# Designing a nanobody against a Sulfuracidifex UPF0033 protein

The target is a UPF0033 domain-containing protein from Sulfuracidifex.

Target sequence: MEEMDLTSLECPGPFMKVATKLMTEKNLELRVMFKDARCRSMILDAAKLIKCEILEDKNENGIFVIAIKKNGSVEDGSQKDIKLGGC

Starting nanobody, numbered sequentially along the chain: EVQLVESGGGLVEAGGSLRLSCVASGLTYKKFSMAWFRQVPGQEREFVSHISWSGGSTYYADSVKGRFTISRDNAKNAMYLQMNELKPDDTAVYYCAAGFPFVGLIRDPEWYQFWGQGTQVTVSS

This is the structural model for those sequences.
């Protein structure tokens, strides 16, 4: 599992790092840490769009921890444009 | 190994037309949104136009509305910008950008993950 400490980044930085991984890697197990609740919402929405498994979703003392798994053989479940909220 | 490759730039007289193309490769998620930005030396990149994956949502900067038309061909992973009624103020390097699909933040270059190297458009009087 790849881990990224993104607690030094402001929104949208944590989301942008996760989205880049989701757009470029066929298979991915990723754990990320960050401090902005808006980025949690964006990361979870992106994971749902790509049909990732959510392995962890917790907050420990103001630090969000999300772990996701992307399966390269999993079909994209959406044909529609997705509207994601920003920071 | 992500590549965005622009083409179609050049020199054209005011009032003329050009068509820009951008072809994307190397992305594992195929339903990305695309945009055109432009930059004059000494200035920040300026939003020109955005198109959603489906092509159902298009957006333009006020300065180009009615003159520029964005389109895409998803079978070719290509995006196009038809530029009509060109003005000297349209002179810039035009950049293709690609990002995760969303709306509402499309005018901010920070929200695009991948960029081409740019193509020069020069509009003479």
């Amino acid at each position: 599992m790849e881990e990224m400490d993104l607690t030094s980044l402001e929104c949208p930085g944590p989301f942008m790092k996760v989205a880049t991984k989701l757009m470029t890697e066929k298979n991915l197990e990723l754990r990320v840490m960050f401090k902005d609740a808006r980025c949690r919402s964006m990361i979870l929405d992106a994971a749902k769009l790509i049909k990732c498994e959510i392995l962890e979703d917790k907050n420990e003392n103001g630090i969000f921890v999300i772990a996701i798994k992307k399966n390269g053989s999993v079909e994209d479940g959406s044909q529609k444009d997705i509207k994601l909220g920003g920071c | 190994e992500v590549q965005l490759v622009e083409s179609g730039g050049g020199l054209v007289e005011a009032g003329g037309s050009l068509r820009l193309s951008c072809v994307a490769s190397g992305l594992t998620y195929k339903k990305f949104s695309m945009a055109w930005f432009r930059q004059v030396p000494g200035q920040e990149r300026e939003f020109v136009s955005h198109i959603s994956w489906s092509g159902g949502s298009t957006y333009y900067a006020d300065s180009v509305k009615g003159r520029f038309t964005i389109s895409r061909d998803n079978a070719k992973n290509a995006m196009y910008l038809q530029m009509n009624e060109l003005k000297p103020d349209d002179t810039a390097v035009y950049y293709c950008a690609a990002g995760f699909p969303f709306v509402g933040l499309i005018r901010d270059p920070e929200w695009y993950q991948f960029w081409g190297q740019g193509t020069q458009v020069t509009v003479s009087s």

Every structure here, and every judgment of whether binding rises, falls or holds, is computed rather than measured.

## p.Thr28Lys

In the starting design, our first template, CDR1 residue Thr28 hydrogen-bonds to target Met23 and Lys70 and rests against Thr24, Glu25 and Lys26. Is the p.Thr28Lys variant a poorer binder?

No, it is predicted to be equivalent, and the template stays. Lysine keeps the backbone-to-backbone bond with Met23 and still touches Thr24 and Glu25, while binder Phe100 gains target Leu22. Threonine's other hydrogen bonds appear dispensable.

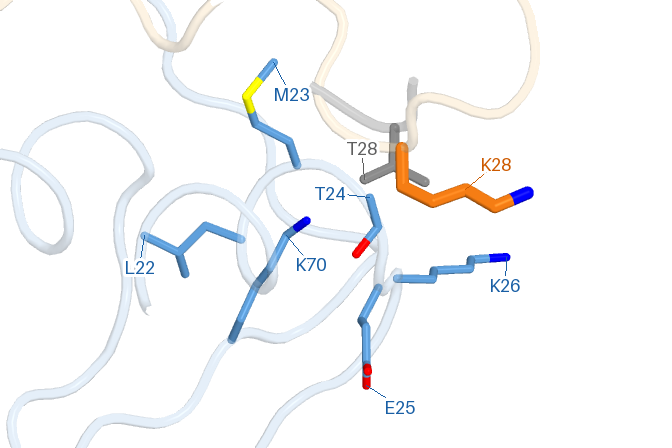
Mutation p.Thr28Lys, old side chain gray and new orange, with target residues including Met23, Glu25 and Lys70 in blue. Each close-up shows one of several predicted models, with close polar atoms joined by dashes; the text follows the consensus of the predictions, so the two can differ.

## p.Ser57Arg

Ser57, in CDR2, only grazes target Asp81. What's the binding verdict on p.Ser57Arg?

Indifferent: no real change is predicted, so serine stays. Arginine could in principle pair with the aspartate, but it remains just as peripheral and forms no salt bridge.

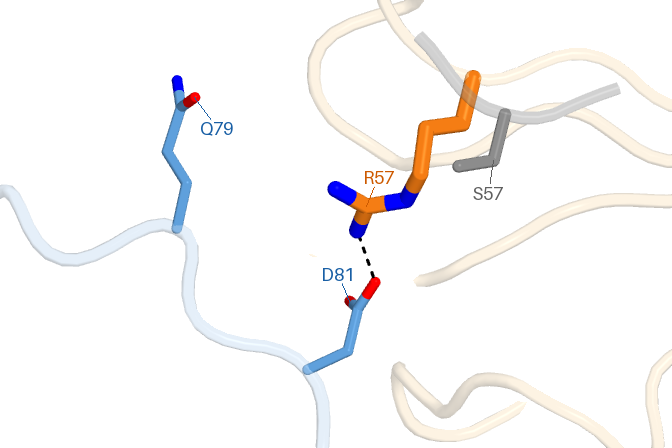
Mutation p.Ser57Arg with target Gln79 and Asp81.

## p.Phe102Leu

Phe102, in CDR3, lies against target Phe15 and Leu84. Would p.Phe102Leu be a step backward?

No, the prediction is more like standing still, and the template is unchanged. Leucine merely brushes Phe15, which suggests that the aromatic ring's packing is not essential.

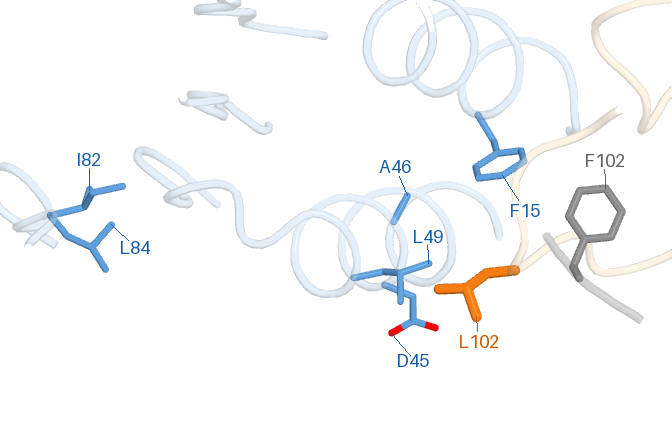
Mutation p.Phe102Leu with target residues including Phe15 and Leu84.

## p.Ser54Asn

CDR2 residue Ser54 hydrogen-bonds to target Asp81 through both backbone and side chain. Does p.Ser54Asn make a better or a worse binder?

Neither; predicted binding stays comparable, and serine remains. Asparagine loses both bonds and only skims target Gln79, and binder Thr28 loses its bond to target Lys70. These polar links seem to contribute little.

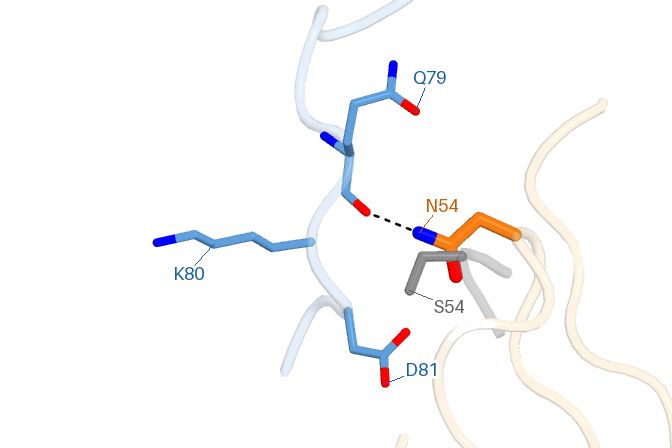
Mutation p.Ser54Asn with target Gln79, Lys80 and Asp81.

## p.Glu110Ser

Glu110, in CDR3, leans on target Pro12. Is the p.Glu110Ser variant a poorer binder than the template?

No, it is modelled as equivalent and is not adopted. Serine gives up Pro12 for a faint touch on target Met16, so neither glutamate's reach nor its charge appears necessary.

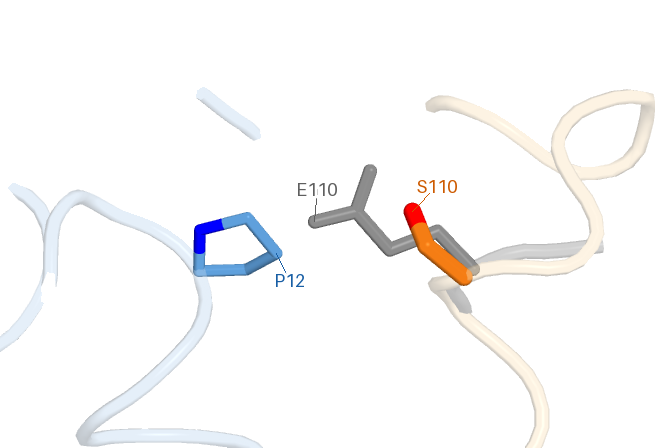
Mutation p.Glu110Ser with target Pro12.

## p.Tyr29Phe

CDR1 residue Tyr29 shares a backbone hydrogen bond with target Met23 and nestles against Met23, Leu49 and Ile50. What's the verdict on p.Tyr29Phe?

Unfavorable: predicted binding is far weaker, so tyrosine stays. The design cannot be placed reliably on the target. Only a hydroxyl is removed, which hints that it matters, although the template's contacts do not explain why.

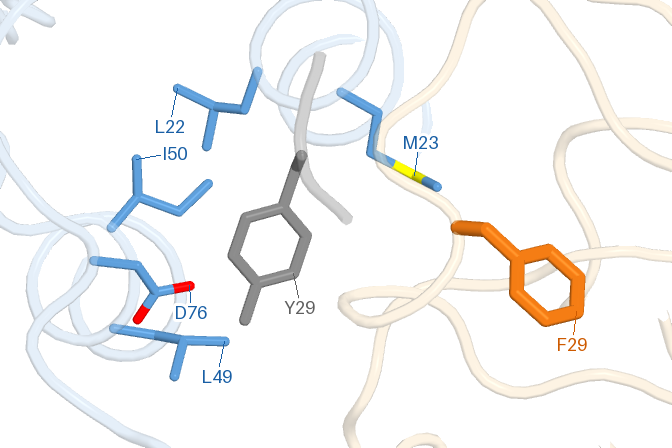
Mutation p.Tyr29Phe laid onto the template's pose, with target residues including Met23, Leu49 and Ile50.

## p.Phe102Lys

Binder Phe102 still sits against target Phe15 and Leu84. Would p.Phe102Lys be a step backward?

Yes, computed binding worsens greatly, and the mutation is dropped. No dependable binding pose emerges. Since leucine is tolerated here, the likely problem is placing a charge among nonpolar neighbors, more than losing the ring.

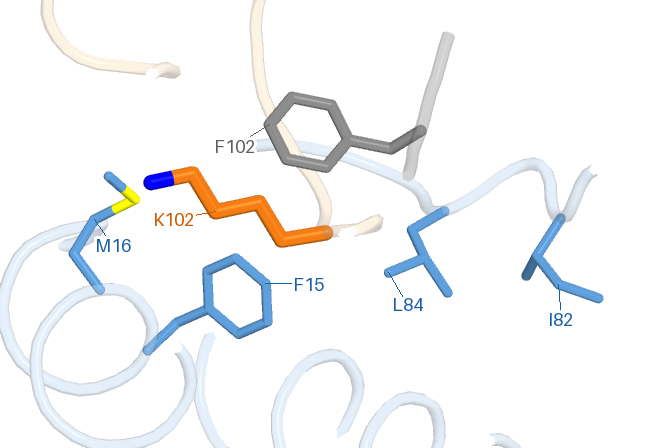
Mutation p.Phe102Lys laid onto the template's pose, with target Phe15, Met16, Ile82 and Leu84.

## p.Ile106Pro

Ile106, in CDR3, has no lasting contact with the target. Would you expect p.Ile106Pro to give a better or a worse binder?

A better binder, by prediction, and this design becomes the template. Proline makes no stable contact either, so direct interactions do not explain the gain. Its ring restricts the backbone and may favor a loop shape suited to binding.

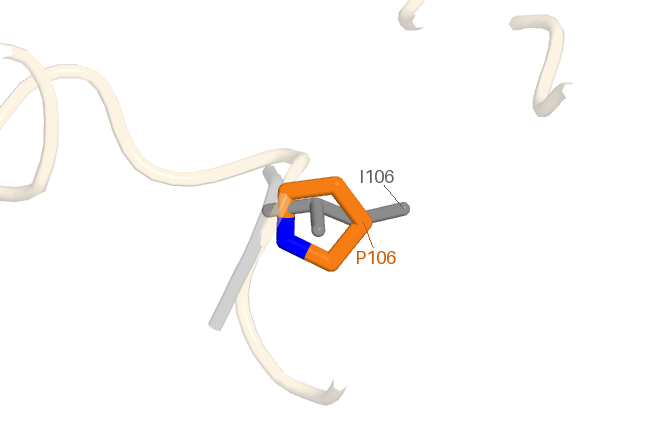
Mutation p.Ile106Pro, with no target residue close enough to draw.

## p.Gln113Tyr

CDR3 residue Gln113 rests on Met16 and Thr20 of a target helix. Is the p.Gln113Tyr variant a poorer binder than the new template?

Yes, it is predicted to be far poorer and is set aside. Tyrosine touches the same residues, and binder Tyr29 even gains target Leu49. The contacts leave the loss unexplained, though a bulky, rigid ring may fit this helical surface badly.

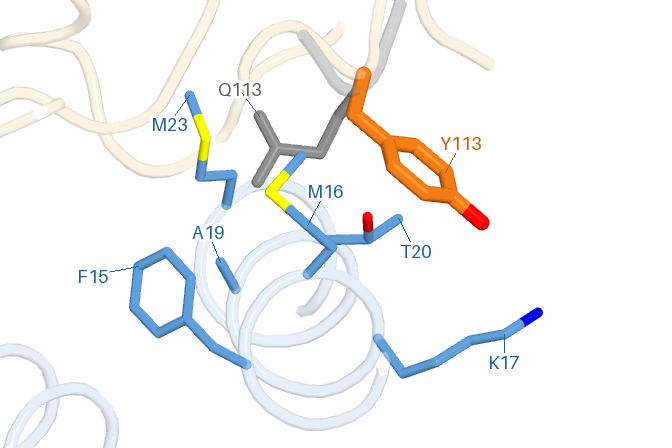
Mutation p.Gln113Tyr with target residues including Met16 and Thr20.

## p.Ser57Thr, p.Val103Pro and p.Glu110Tyr

Binder Ser57 grazes target Asp81, CDR3's Val103 skims target Asp81 through Leu84, and binder Glu110 meets target Pro12. What's the verdict on combining p.Ser57Thr, p.Val103Pro and p.Glu110Tyr?

Unfavorable: weaker binding is predicted, and none is kept. Thr57 and Tyr110 preserve the old contacts, while Pro103 settles against target Phe15 and Met42. Binder Tyr29 and Phe102 gain packing, but Tyr29 loses its backbone bond to target Met23, and binder Trp111 leaves target Cys87. Those losses may outweigh the gains, though no single mutation can be blamed.

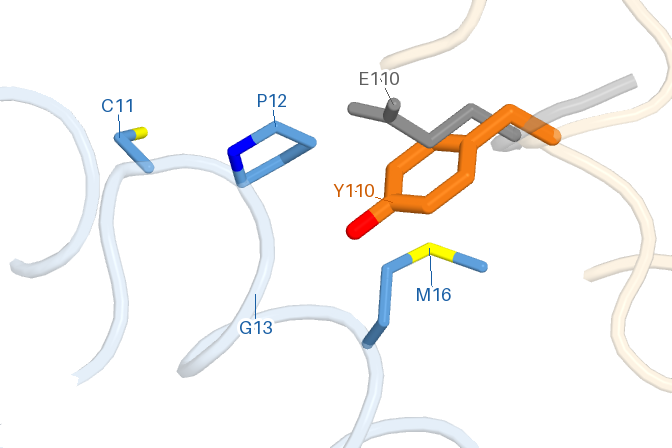
Mutation p.Glu110Tyr with target Cys11, Pro12, Gly13 and Met16.

## p.Leu27Arg, p.Tyr29His and p.Gly99Thr

CDR1's Leu27 and Tyr29 press on target Met23, which CDR3's Gly99 lightly touches. In this template Tyr29 also meets target Ile50 and hydrogen-bonds to Gln79 and the Met23 backbone. Would p.Leu27Arg, p.Tyr29His and p.Gly99Thr together be a step backward?

Yes, predicted binding worsens sharply, and the template stands. The design finds no trustworthy pose. Added charge, polarity or crowding around the nonpolar methionine could be responsible, but the effects cannot be separated.

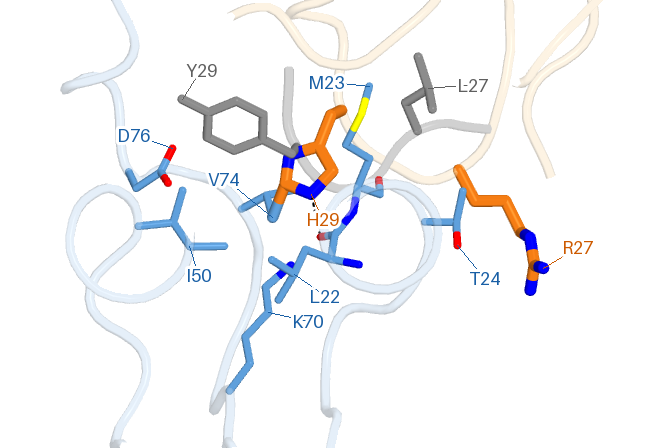
Mutations p.Tyr29His and p.Leu27Arg with target residues including Met23, Thr24 and Ile50.

## p.Phe100Leu

CDR3 residue Phe100 sits among target Phe15, Ala19, Met23, Ala46, Leu49, Ile50 and Ile82. Does p.Phe100Leu make a better or a worse binder?

A worse one in the prediction, so phenylalanine stays. Leucine touches target Phe15, Ala19, Met23 and Leu84 but loses the rest. It probably underfills this hydrophobic pocket, and new contacts from binder Val2, Tyr29 and Lys31 do not compensate.

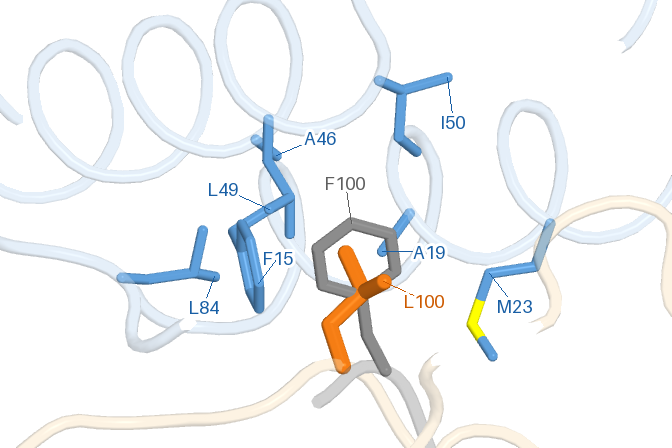
Mutation p.Phe100Leu with target residues including Phe15, Met23, Ala46 and Ile50.

## p.Leu27Phe, p.Tyr29Phe and p.Ser54Trp

Binder Leu27 and Tyr29 contact target Met23, with Tyr29 also reaching Ile50 and Gln79, while binder Ser54 now only brushes target Asp81. Is a design with p.Leu27Phe, p.Tyr29Phe and p.Ser54Trp a poorer binder?

Yes, it is computed to be much poorer and is discarded. Its position on the target is uncertain. Because p.Tyr29Phe alone has a similar effect on the starting design, it may be sufficient here too.

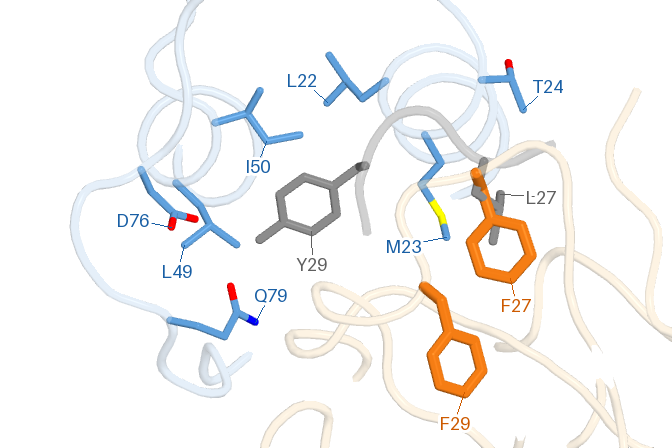
Mutations p.Tyr29Phe and p.Leu27Phe laid onto the template's pose, with target residues including Met23, Ile50 and Gln79.

## p.Tyr29Asn, p.Ser54Arg and p.Val103Thr

Binder Tyr29 engages target Met23, Ile50 and Gln79, whereas binder Ser54 and Val103 only skirt the target loop around Asp81. What's the verdict on p.Tyr29Asn, p.Ser54Arg and p.Val103Thr?

Unfavorable: modelled binding is weaker, and the template holds. Asn29 loses the Met23 backbone bond and scarcely reaches target Leu22 and Ile50. Arg54 grazes target Leu84, and Thr103 has no stable partner. Binder Thr28, Phe100 and Pro101 gain packing, while Phe114 loses target Thr20. Losing tyrosine is a plausible cause, but it is not isolated.

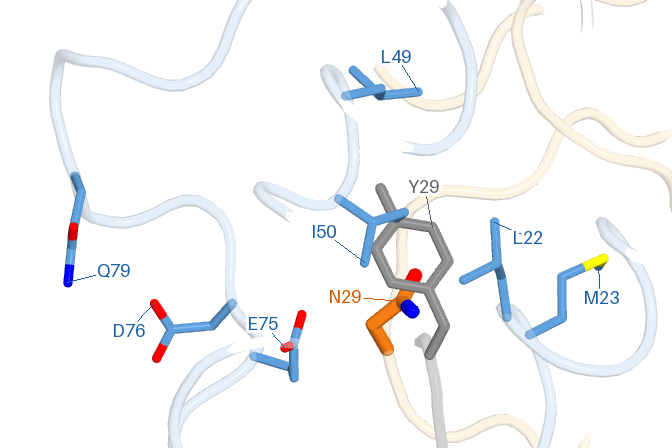
Mutation p.Tyr29Asn with target residues including Leu22, Met23 and Ile50.

## p.Lys31Asn, p.Ser54Arg and p.Phe100Leu

CDR1's Lys31 forms a salt bridge with target Asp76 and touches Gln79. Binder Ser54 skims target Asp81, and binder Phe100 fills the hydrophobic pocket. Would p.Lys31Asn, p.Ser54Arg and p.Phe100Leu be a step backward?

Yes, predicted binding falls steeply, and all are dropped. No reliable pose is found. The loss exceeds that of p.Phe100Leu alone, so the other mutations probably contribute, perhaps through removal of the salt bridge.

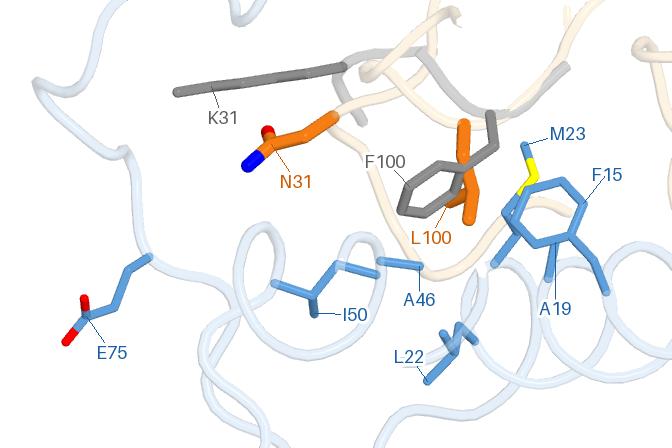
Mutations p.Phe100Leu and p.Lys31Asn with target residues including Phe15, Met23 and Glu75.

## p.Tyr112Val

Tyr112, in CDR3, makes only glancing contact with target Met16. Can you judge whether p.Tyr112Val gives a better or a worse binder?

A worse binder is predicted, so tyrosine remains. Valine makes the same faint contact, and binder Gln113 gains a hydrogen bond to target Thr20. Neither explains the decline; the ring may instead support the nanobody's own loop.

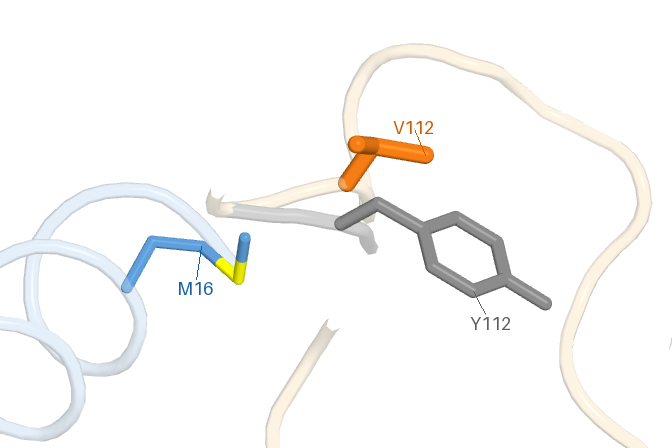
Mutation p.Tyr112Val with target Met16.

## p.Gln113Asn

Binder Gln113 lies against target Met16 and Thr20. Is the p.Gln113Asn variant a poorer binder than the template?

No, it is predicted to be better and becomes the template, retaining Pro106. Asparagine still touches Met16 and hydrogen-bonds to its backbone and to Thr20. Binder Ser54 gains a backbone bond to target Asp81, and binder Trp111 reaches target Gly86. The shorter amide seems to suit a close approach to the helix, consistent with tyrosine's poor showing.

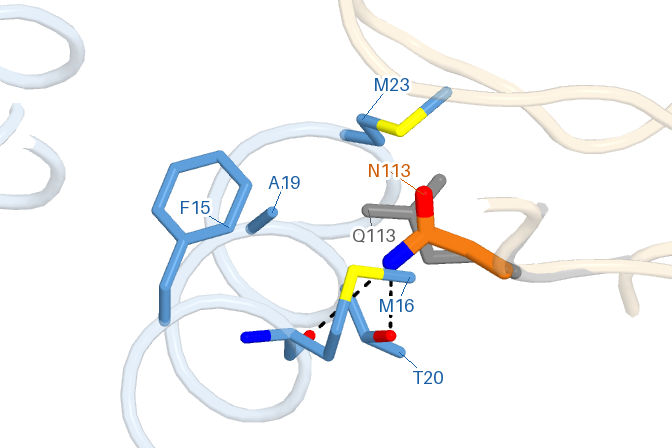
Mutation p.Gln113Asn with target residues including Met16, Thr20 and Met23.

## p.Phe102Ile, p.Arg107Gly and p.Glu110Lys

In CDR3, Phe102 now rests on target Lys83 and shares a backbone bond with Leu84. Binder Arg107 has no steady partner, and Glu110 touches target Pro12. What's the verdict on p.Phe102Ile, p.Arg107Gly and p.Glu110Lys?

Favorable: stronger binding is predicted, and all three join the template. Ile102 fits against target Asp45, Ala46 and Leu49, and both it and binder Gly104 form backbone bonds with target Lys83. Gly107 makes no stable contact, and Lys110 keeps Pro12. Binder Trp53 and Ser57 gain packing on target Gln79 and Asp81, respectively, while binder Ser54 loses its Asp81 bonds and Phe100 leaves target Leu84. CDR3 may be reseating along the target's terminal loop, but no mutation can take individual credit.

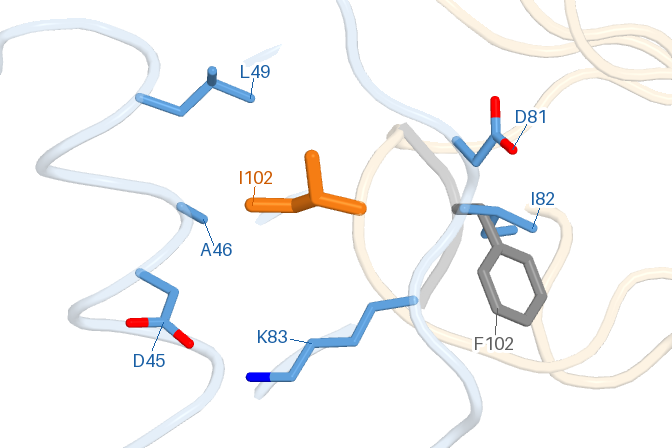
Mutation p.Phe102Ile with target residues including Asp45, Ala46, Leu49 and Lys83.

## p.Gly99Leu

Binder Gly99 just reaches target Met23. Would p.Gly99Leu be a step backward?

Yes, computed binding worsens, and glycine stays. Leucine engages Met23 no better, while binder Ser57, Ile102 and Val103 lose target Asp81, Leu49 and Phe15, respectively. The added bulk probably shifts the loop.

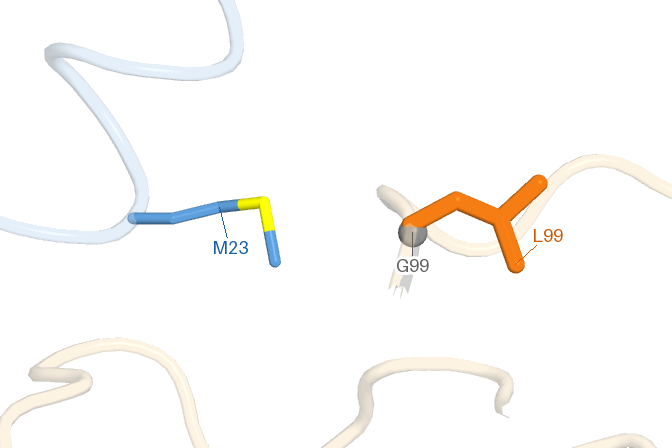
Mutation p.Gly99Leu with target Met23.

## What this target wants from a binder

The best design carries p.Phe102Ile, p.Ile106Pro, p.Arg107Gly, p.Glu110Lys and p.Gln113Asn. It is predicted to bind far better than the start, with a confidently modelled interface.

Final sequence: EVQLVESGGGLVEAGGSLRLSCVASGLTYKKFSMAWFRQVPGQEREFVSHISWSGGSTYYADSVKGRFTISRDNAKNAMYLQMNELKPDDTAVYYCAAGFPIVGLPGDPKWYNFWGQGTQVTVSS

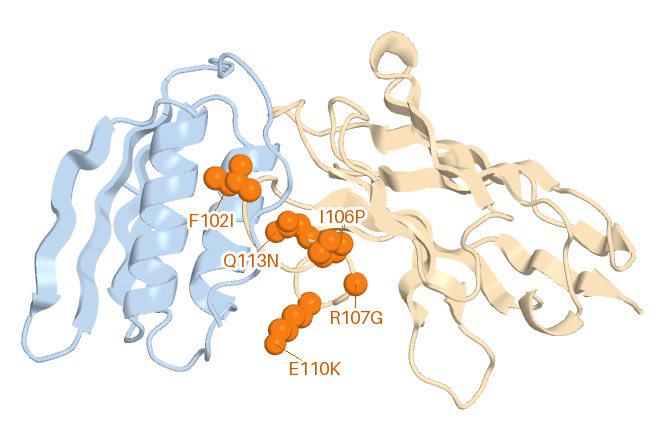
The final complex, target pale blue and binder pale orange, with side chains that differ from the start as orange spheres.

The predictions favor hydrophobic coverage of the target's helices. Binder Phe100 needs its large ring to span target Phe15, Ala19, Met23, Ala46, Leu49 and Ile50. Binder Trp111 covers target Pro12, Phe15 and Met42, and binder Phe114 covers target Thr20, Met23 and Thr24, although neither is tested by mutation. In CDR1, they favor tyrosine at 29 and backbone bonds from positions 28 and 29 to target Met23.

Around that core, they favor a short amide at binder position 113, a nonpolar residue at 102, and CDR3 backbone pairing with target Lys83 and Gly85. Loop shape appears to matter too, with preferences for binder Gly99, Tyr112 and Pro106, which in the final model rests on target Ile82 and Leu84. Binder positions 28, 54, 57 and 110 tolerate the single mutations tried.

The changes to avoid, according to the predictions, are replacing Tyr29, shrinking Phe100 or Tyr112, putting lysine at 102, and adding bulk at 99 or 113.